Client: The target is the DNA-binding transcriptional repressor MarR from Eubacteriales, possibly just one domain of it: MAEPNQRSKVMGLICDLFSLGMEIQELYLKNSKYKELSMSEMHVIEAVYLEPEATMTNVARRLMVTVGTLTTSVNRIVQKGFLERHKSPTDKRIVLLALTLKGRDALSIHEQFHQRLERIILAPFEGDDYEWVLDRLSVIYRNMQKQRLIYLKQYENKHSK

The starting design is a 73-residue minibinder: PRLFGPDSNVEEDLPRFFRESIRLFKRLSRETGDPSRAFRTMFERMSDEFELNPTEIAVQGLILFLIMLRMVP

In silico complex, binder last:
Amino acid sequence: MAEPNQRSKVMGLICDLFSLGMEIQELYLKNSKYKELSMSEMHVIEAVYLEPEATMTNVARRLMVTVGTLTTSVNRIVQKGFLERHKSPTDKRIVLLALTLKGRDALSIHEQFHQRLERIILAPFEGDDYEWVLDRLSVIYRNMQKQRLIYLKQYENKHSK
Amino acid sequence: PRLFGPDSNVEEDLPRFFRESIRLFKRLSRETGDPSRAFRTMFERMSDEFELNPTEIAVQGLILFLIMLRMVP
């Protein structure tokens, strides 16, 4: 019969949440003191921060874009004062990207948005919803403990002398 | 193949699910210029390919939402 209604409803809600998340993220940035940054540029700044060795190649790989595409964005971000280039202290042929103080401040504002969004997502799990979530997590934990004991006993039986 | 079925290899298939989802999302976003449409098309295709049930759609969808919101161009 027609049983796809629950699947379709959940799918639609997830996709609507993504669209709404994009919209409020953009509004948050436009209301910030760094409204000259696009969201794309903010995500480049974040990617540079997260890379242990922030070469153009490594950052492009993390963002899943070409180096050519990244170069255009980085040039604009450097001109805006959020990133800088410098040569590696151990190999002058290697160019590394780093956040300026302005770049770190912009990233901090971006992280504040994501912390706020996480709180919004978690807020409905108070009261009865909280107890339901705790119950489900408790069941999962007990099931995993049972499985651990099964595998541990199997291992001990194989390696017992 | 079902991602969380009794015969699935979650340790190999779950990372592949996320990696392929991210790649498809970024490709569709670039091709269409519409990340919302790209997310919908990607998640519908990946959910069908990996045979996700409604609970898995909710859980994996929320995880992908949080990841990909940071990857929007």
């Amino acid at each position: 019969m027609a049983e796809p209604n629950q699947r379709s409803k959940v799918m639609g809600l997830i996709c609507d949440l993504f669209s709404l998340g994009m919209e409020i993220q953009e509004l948050y940035l436009k209301n910030s003191k760094y409204k000259e940054l696009s969201m794309s540029e903010m995500h480049v700044i974040e990617a540079v921060y997260l890379e242990p060795e922030a070469t153009m190649t490594n950052v492009a790989r993390r963002l899943m874009v070409t180096v050519g595409t990244l170069t255009t964005s980085v040039n604009r971000i450097v001109q805006k004062g959020f990133l800088e280039r410098h040569k590696s202290p151990t190999d002058k042929r290697i160019v590394l990207l780093a956040l300026t103080l302005k770049g770190r401040d912009a990233l901090s504002i971006h992280e504040q948005f994501h912390q706020r969004l996480e709180r919004i997502i978690l807020a409905p799990f108070e009261g009865d919803d909280y107890e339901w979530v705790l119950d489900r997590l408790s069941v999962i934990y007990r099931n995993m403990q049972k499985q651990r004991l099964i595998y541990l006993k199997q291992y001990e039986n194989k390696h017992s002398k | 193949p079902r991602l969380f079925g009794p015969d699935s290899n979650v340790e190999e298939d779950l990372p592949r699910f996320f990696r392929e989802s991210i790649r498809l999302f970024k490709r569709l976003s670039r091709e269409t210029g519409d990340p919302s449409r790209a997310f919908r098309t990607m998640f519908e295709r990946m959910s069908d390919e990996f045979e996700l049930n409604p609970t898995e759609i909710a859980v994996q969808g929320l995880i992908l939402f949080l990841i990909m919101l940071r990857m929007v161009p």

Where does it sit?

Consultant: Its three helices lie against a mostly helical site, which includes the target's stretch from Gln6 to Gln25, along with His43, Glu46, Glu111, His114 and the loop residue Met64. All structures and binding outcomes here are computed predictions, not laboratory measurements.

Client: What does the first trial, P54A, do?

Consultant: It comes out ahead in the prediction and becomes the working design. Alanine rests against the target's Gln6 and Arg7 just as proline did, so the contacts don't explain the gain. Losing proline's backbone constraint may suit helix 3.

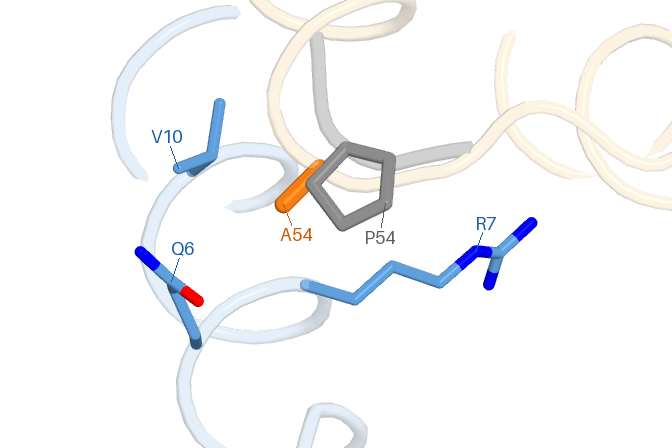
P54A beside target Gln6, Arg7 and Val10, with the old side chain gray, the new one orange and target residues blue. Each close-up shows one of several predicted models, with close polar atoms joined by dashes; the description keeps to bonds found in a majority of the models.

Client: And G61E?

Consultant: It falls far behind, with no reliable placement on the target. Gly61, in helix 3, only grazes the target's Ile14. A charged side chain probably finds neither room nor a partner on that nonpolar surface.

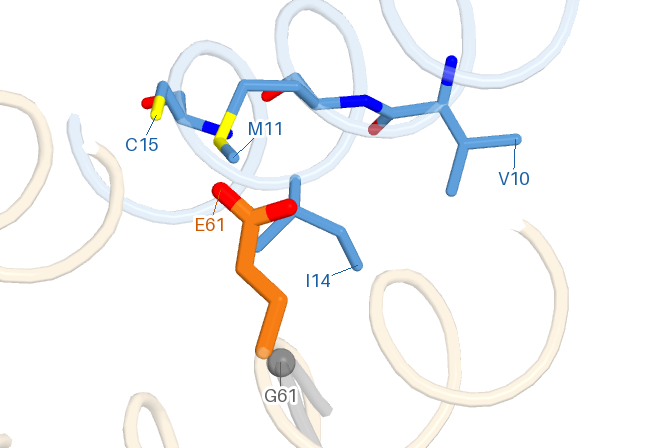
G61E laid onto the earlier design's pose, near target Val10, Met11, Ile14 and Cys15.

Client: What about R30Q in helix 1?

Consultant: The prediction is about level, so Arg30 stays. Glutamine gives up arginine's faint touch on target Met64. Elsewhere, binder Phe65 loses target Ile121 and binder Leu69 loses target Phe18, at no evident cost.

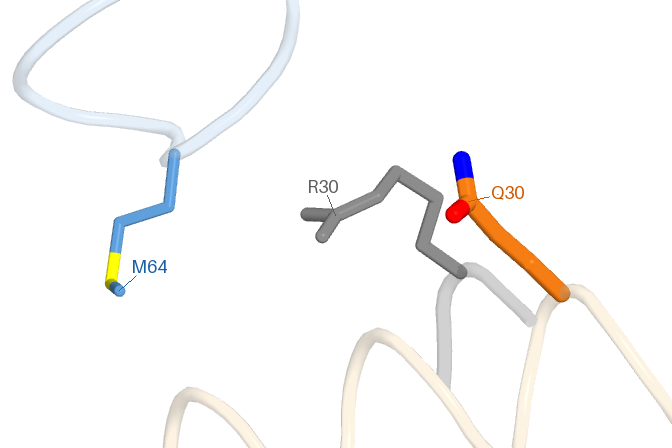
R30Q near target Met64.

Client: How does K26R fare?

Consultant: It makes little difference, and Lys26 is kept. Both long side chains lie against target Met64, but arginine lacks lysine's hydrogen bond to the backbone of target Arg62. That bond seems dispensable.

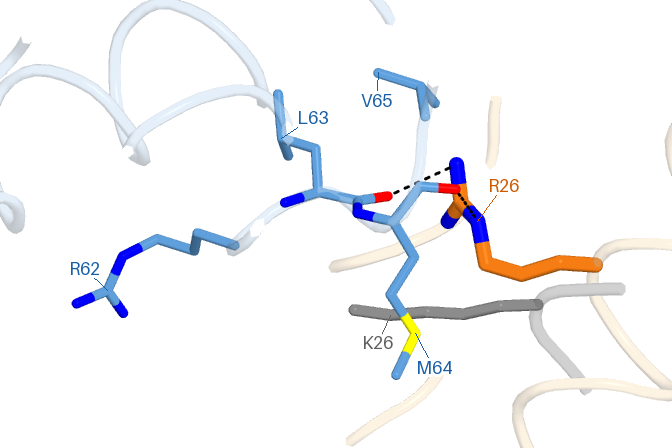
K26R with target Arg62, Leu63, Met64 and Val65.

Client: What happens with F39L?

Consultant: The prediction puts it far behind. In helix 2, Phe39 nestles against the target's Ile14, Cys15 and Phe18; with leucine, the binder has no convincing pose. Leucine is also hydrophobic, so the ring's size and flat shape probably matter.

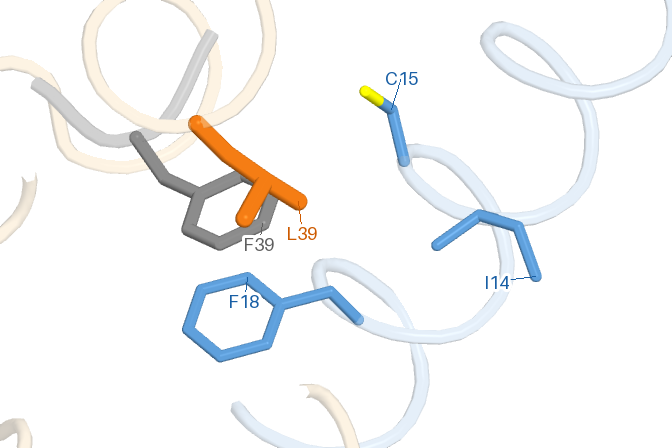
F39L with target Ile14, Cys15 and Phe18.

Client: And F39R + F43L?

Consultant: This also comes out far behind, and the docking is uncertain. Phe43 covers target Met11 and Ile14, next to the patch under Phe39. Removing both rings and adding a charge plausibly spoils that nonpolar packing, though the blame can't be divided.

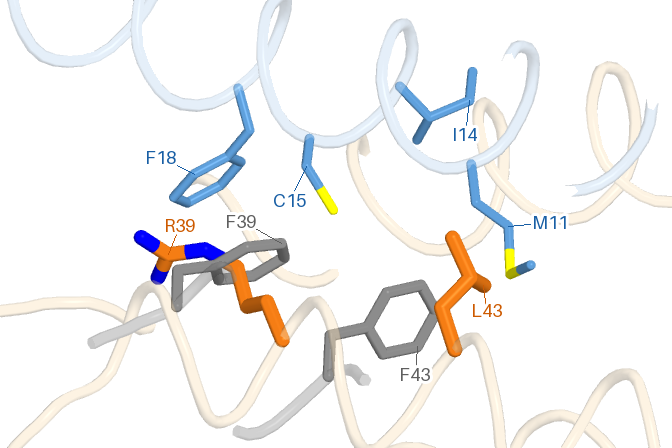
F39R + F43L with target Met11, Ile14, Cys15 and Phe18.

Client: What does I57F + L66F do in helix 3?

Consultant: It lands well behind, without a trustworthy pose. Ile57 fits against target Arg7, Val10 and Met11, while Leu66 leans on target Ile121. Either ring might crowd its surroundings, but neither is tested alone.

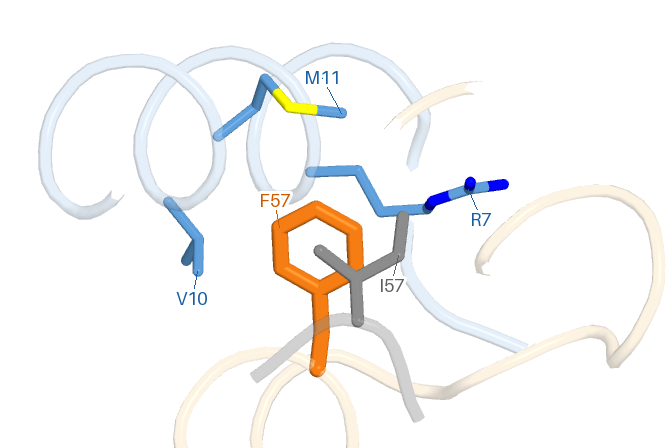
I57F with target Arg7, Val10 and Met11.

Client: How about R23H?

Consultant: It roughly ties, and Arg23 remains. Histidine sits more fully on target Met64, which arginine only brushes, yet the closer contact from helix 1 brings no predicted benefit.

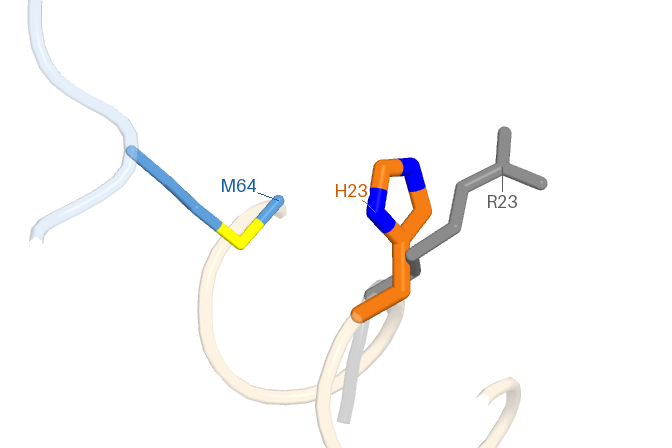
R23H beside target Met64.

Client: And L66R?

Consultant: That comes out ahead and joins Ala54 in the working design. Leucine's packing on target Ile121 gives way to light contact with Ile121 and Glu118. A positive charge near that glutamate may help, but no salt bridge appears, so the explanation is tentative.

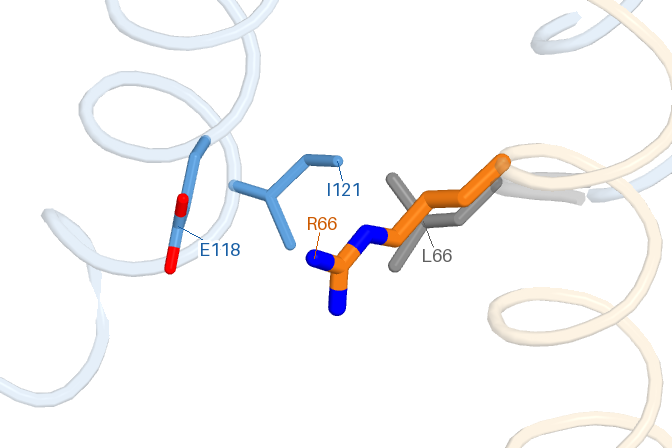
L66R with target Glu118 and Ile121.

Client: What comes of F50Y?

Consultant: The prediction hardly moves, so Phe50 stays. Neither ring at this helix 2 position holds a contact with the target. Binder Met68 loses its packing on target Phe18, and binder Leu69 its backbone hydrogen bond to target His43, without apparent penalty.

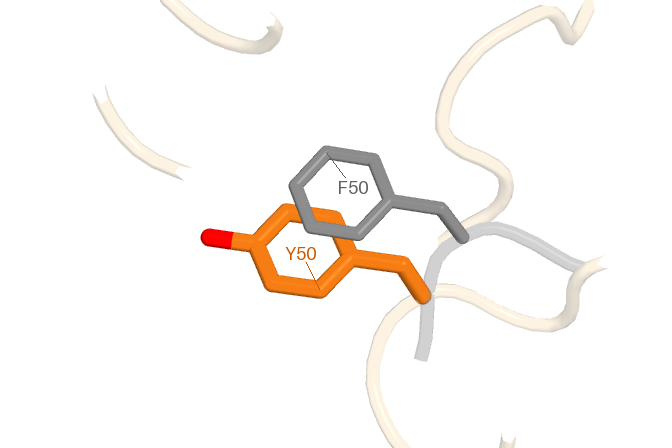
F50Y, with no target residue close enough to draw.

Client: What about A54W?

Consultant: It finishes about even, and alanine is retained. Tryptophan keeps the packing on target Gln6 and Arg7, reaches Val10 and hydrogen-bonds to Gln6. The position evidently has room for bulk, but the added contacts earn nothing.

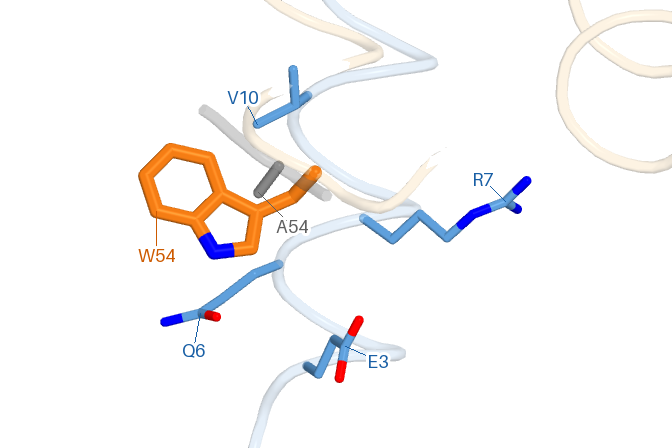
A54W with target Glu3, Gln6, Arg7 and Val10.

Client: And P73G, at the binder's tail?

Consultant: It drops far behind in the prediction. Proline just skims target Ser40, glycine skims Met39 and Ser40, and binder Leu69 even gains packing on target His114. The contacts don't account for the drop; perhaps proline's rigidity steadies the tail.

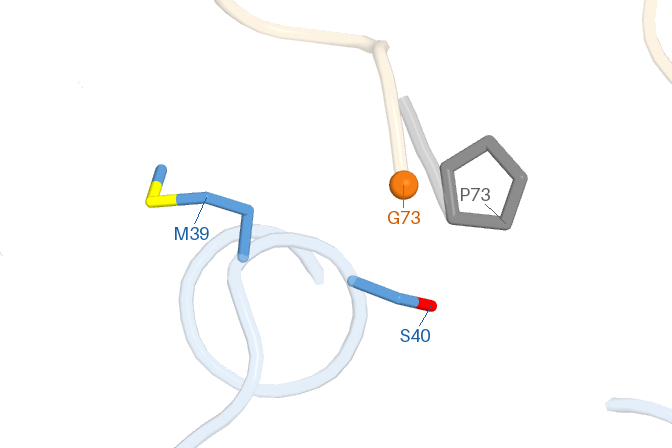
P73G near target Met39 and Ser40.

Client: How does F43H + P73H do?

Consultant: Far behind as well, with no dependable pose. A more polar ring may suit target Met11 and Ile14 poorly. However, the proline near target Ser40 goes too, and replacing it with glycine was costly by itself, so either mutation could be responsible.

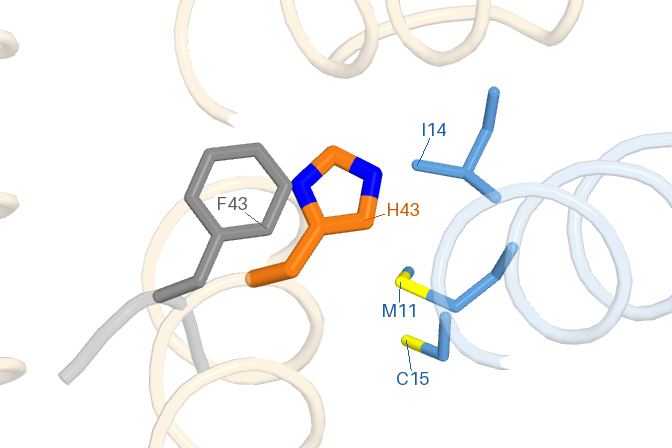
F43H with target Met11, Ile14 and Cys15.

Client: What does S36K change?

Consultant: Very little in the predicted outcome, so Ser36 is kept in helix 2. Serine's hydrogen bond to target Ser19 is replaced by packing on Ser19, Met22 and Glu23, plus a salt bridge to Glu23. Meanwhile, binder Arg40 loses its salt bridge to target Asp16, so gains and losses may cancel.

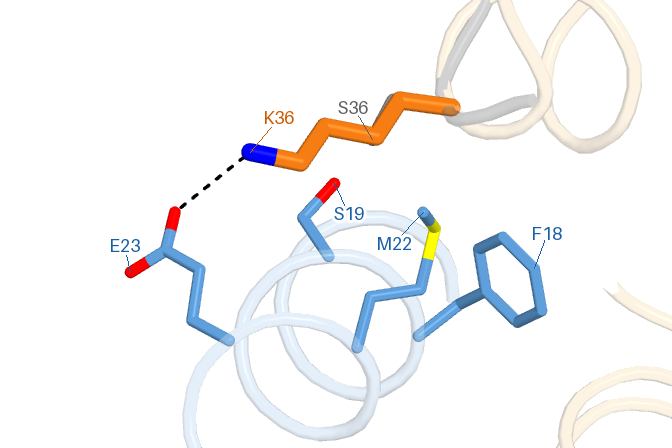
S36K with target Phe18, Ser19, Met22 and Glu23.

Client: And L69V + R70N?

Consultant: The pair comes out far behind and cannot be placed with confidence. At the end of helix 3, Leu69 lies on target Phe18, Gly21 and Met22, its backbone hydrogen-bonded to Gln25 and His43. Arg70 forms salt bridges with target Glu46 and Glu111 and rests on His114. Valine has less reach and asparagine has no charge; either loss could matter.

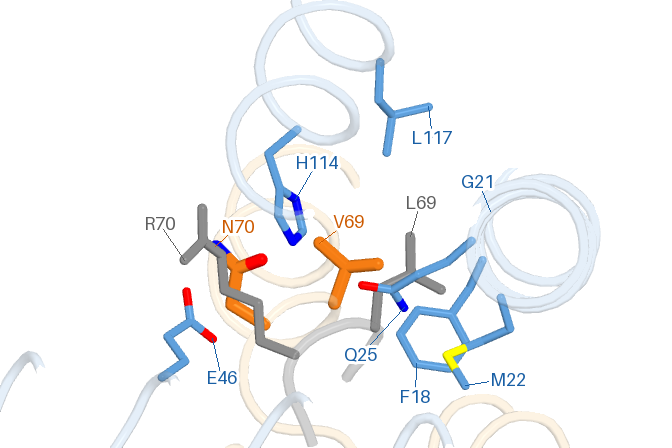
L69V + R70N with target Phe18, Gly21, Met22, Gln25, Glu46 and His114.

Client: What about T55V + M68A?

Consultant: This comes out ahead in the prediction, and both mutations enter the working design. Position 55 makes no lasting target contact as threonine or valine. Ala68 still meets target Phe18, as methionine did, and binder Pro35 now reaches that ring too. Trimming helix 3 may let the binder settle around Phe18, but neither mutation can be credited alone.

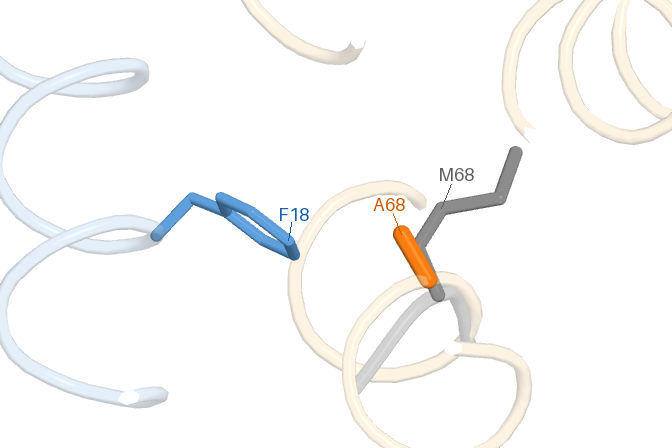
M68A beside target Phe18.

Client: Which design is best overall?

Consultant: The one carrying P54A + T55V + L66R + M68A, which comes out far ahead of the start, with a confidently predicted interface.

Its sequence is: PRLFGPDSNVEEDLPRFFRESIRLFKRLSRETGDPSRAFRTMFERMSDEFELNAVEIAVQGLILFRIALRMVP

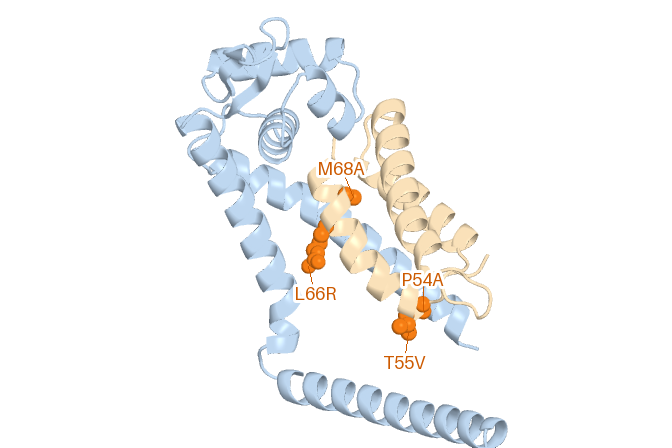
The whole final complex, with the target pale blue, the binder pale orange and side chains that differ from the start as orange spheres.

Client: So what does this target want from a binder?

Consultant: The predictions favor close nonpolar packing along the target's Val10, Met11, Ile14, Phe18 and Met22, with charged partners around it. On the binder, the clearest case is an aromatic ring at position 39. Phe43, Ile57, Leu69 and a positive Arg70 facing the target's glutamates also look worth keeping, though they were only changed in pairs. Phe65 and Val72 add modelled cover for target Phe18 but remain untested.

The predictions also favor alanine or tryptophan over proline at binder position 54, arginine over leucine at 66, and Val55 together with a small Ala68. Positions 23, 26, 30, 36 and 50 tolerate the swaps tried, and extra contacts alone bring no assured gain. What they disfavor is shrinking Phe39 to leucine, putting a bulky charge in place of Gly61, or trading Pro73 for glycine.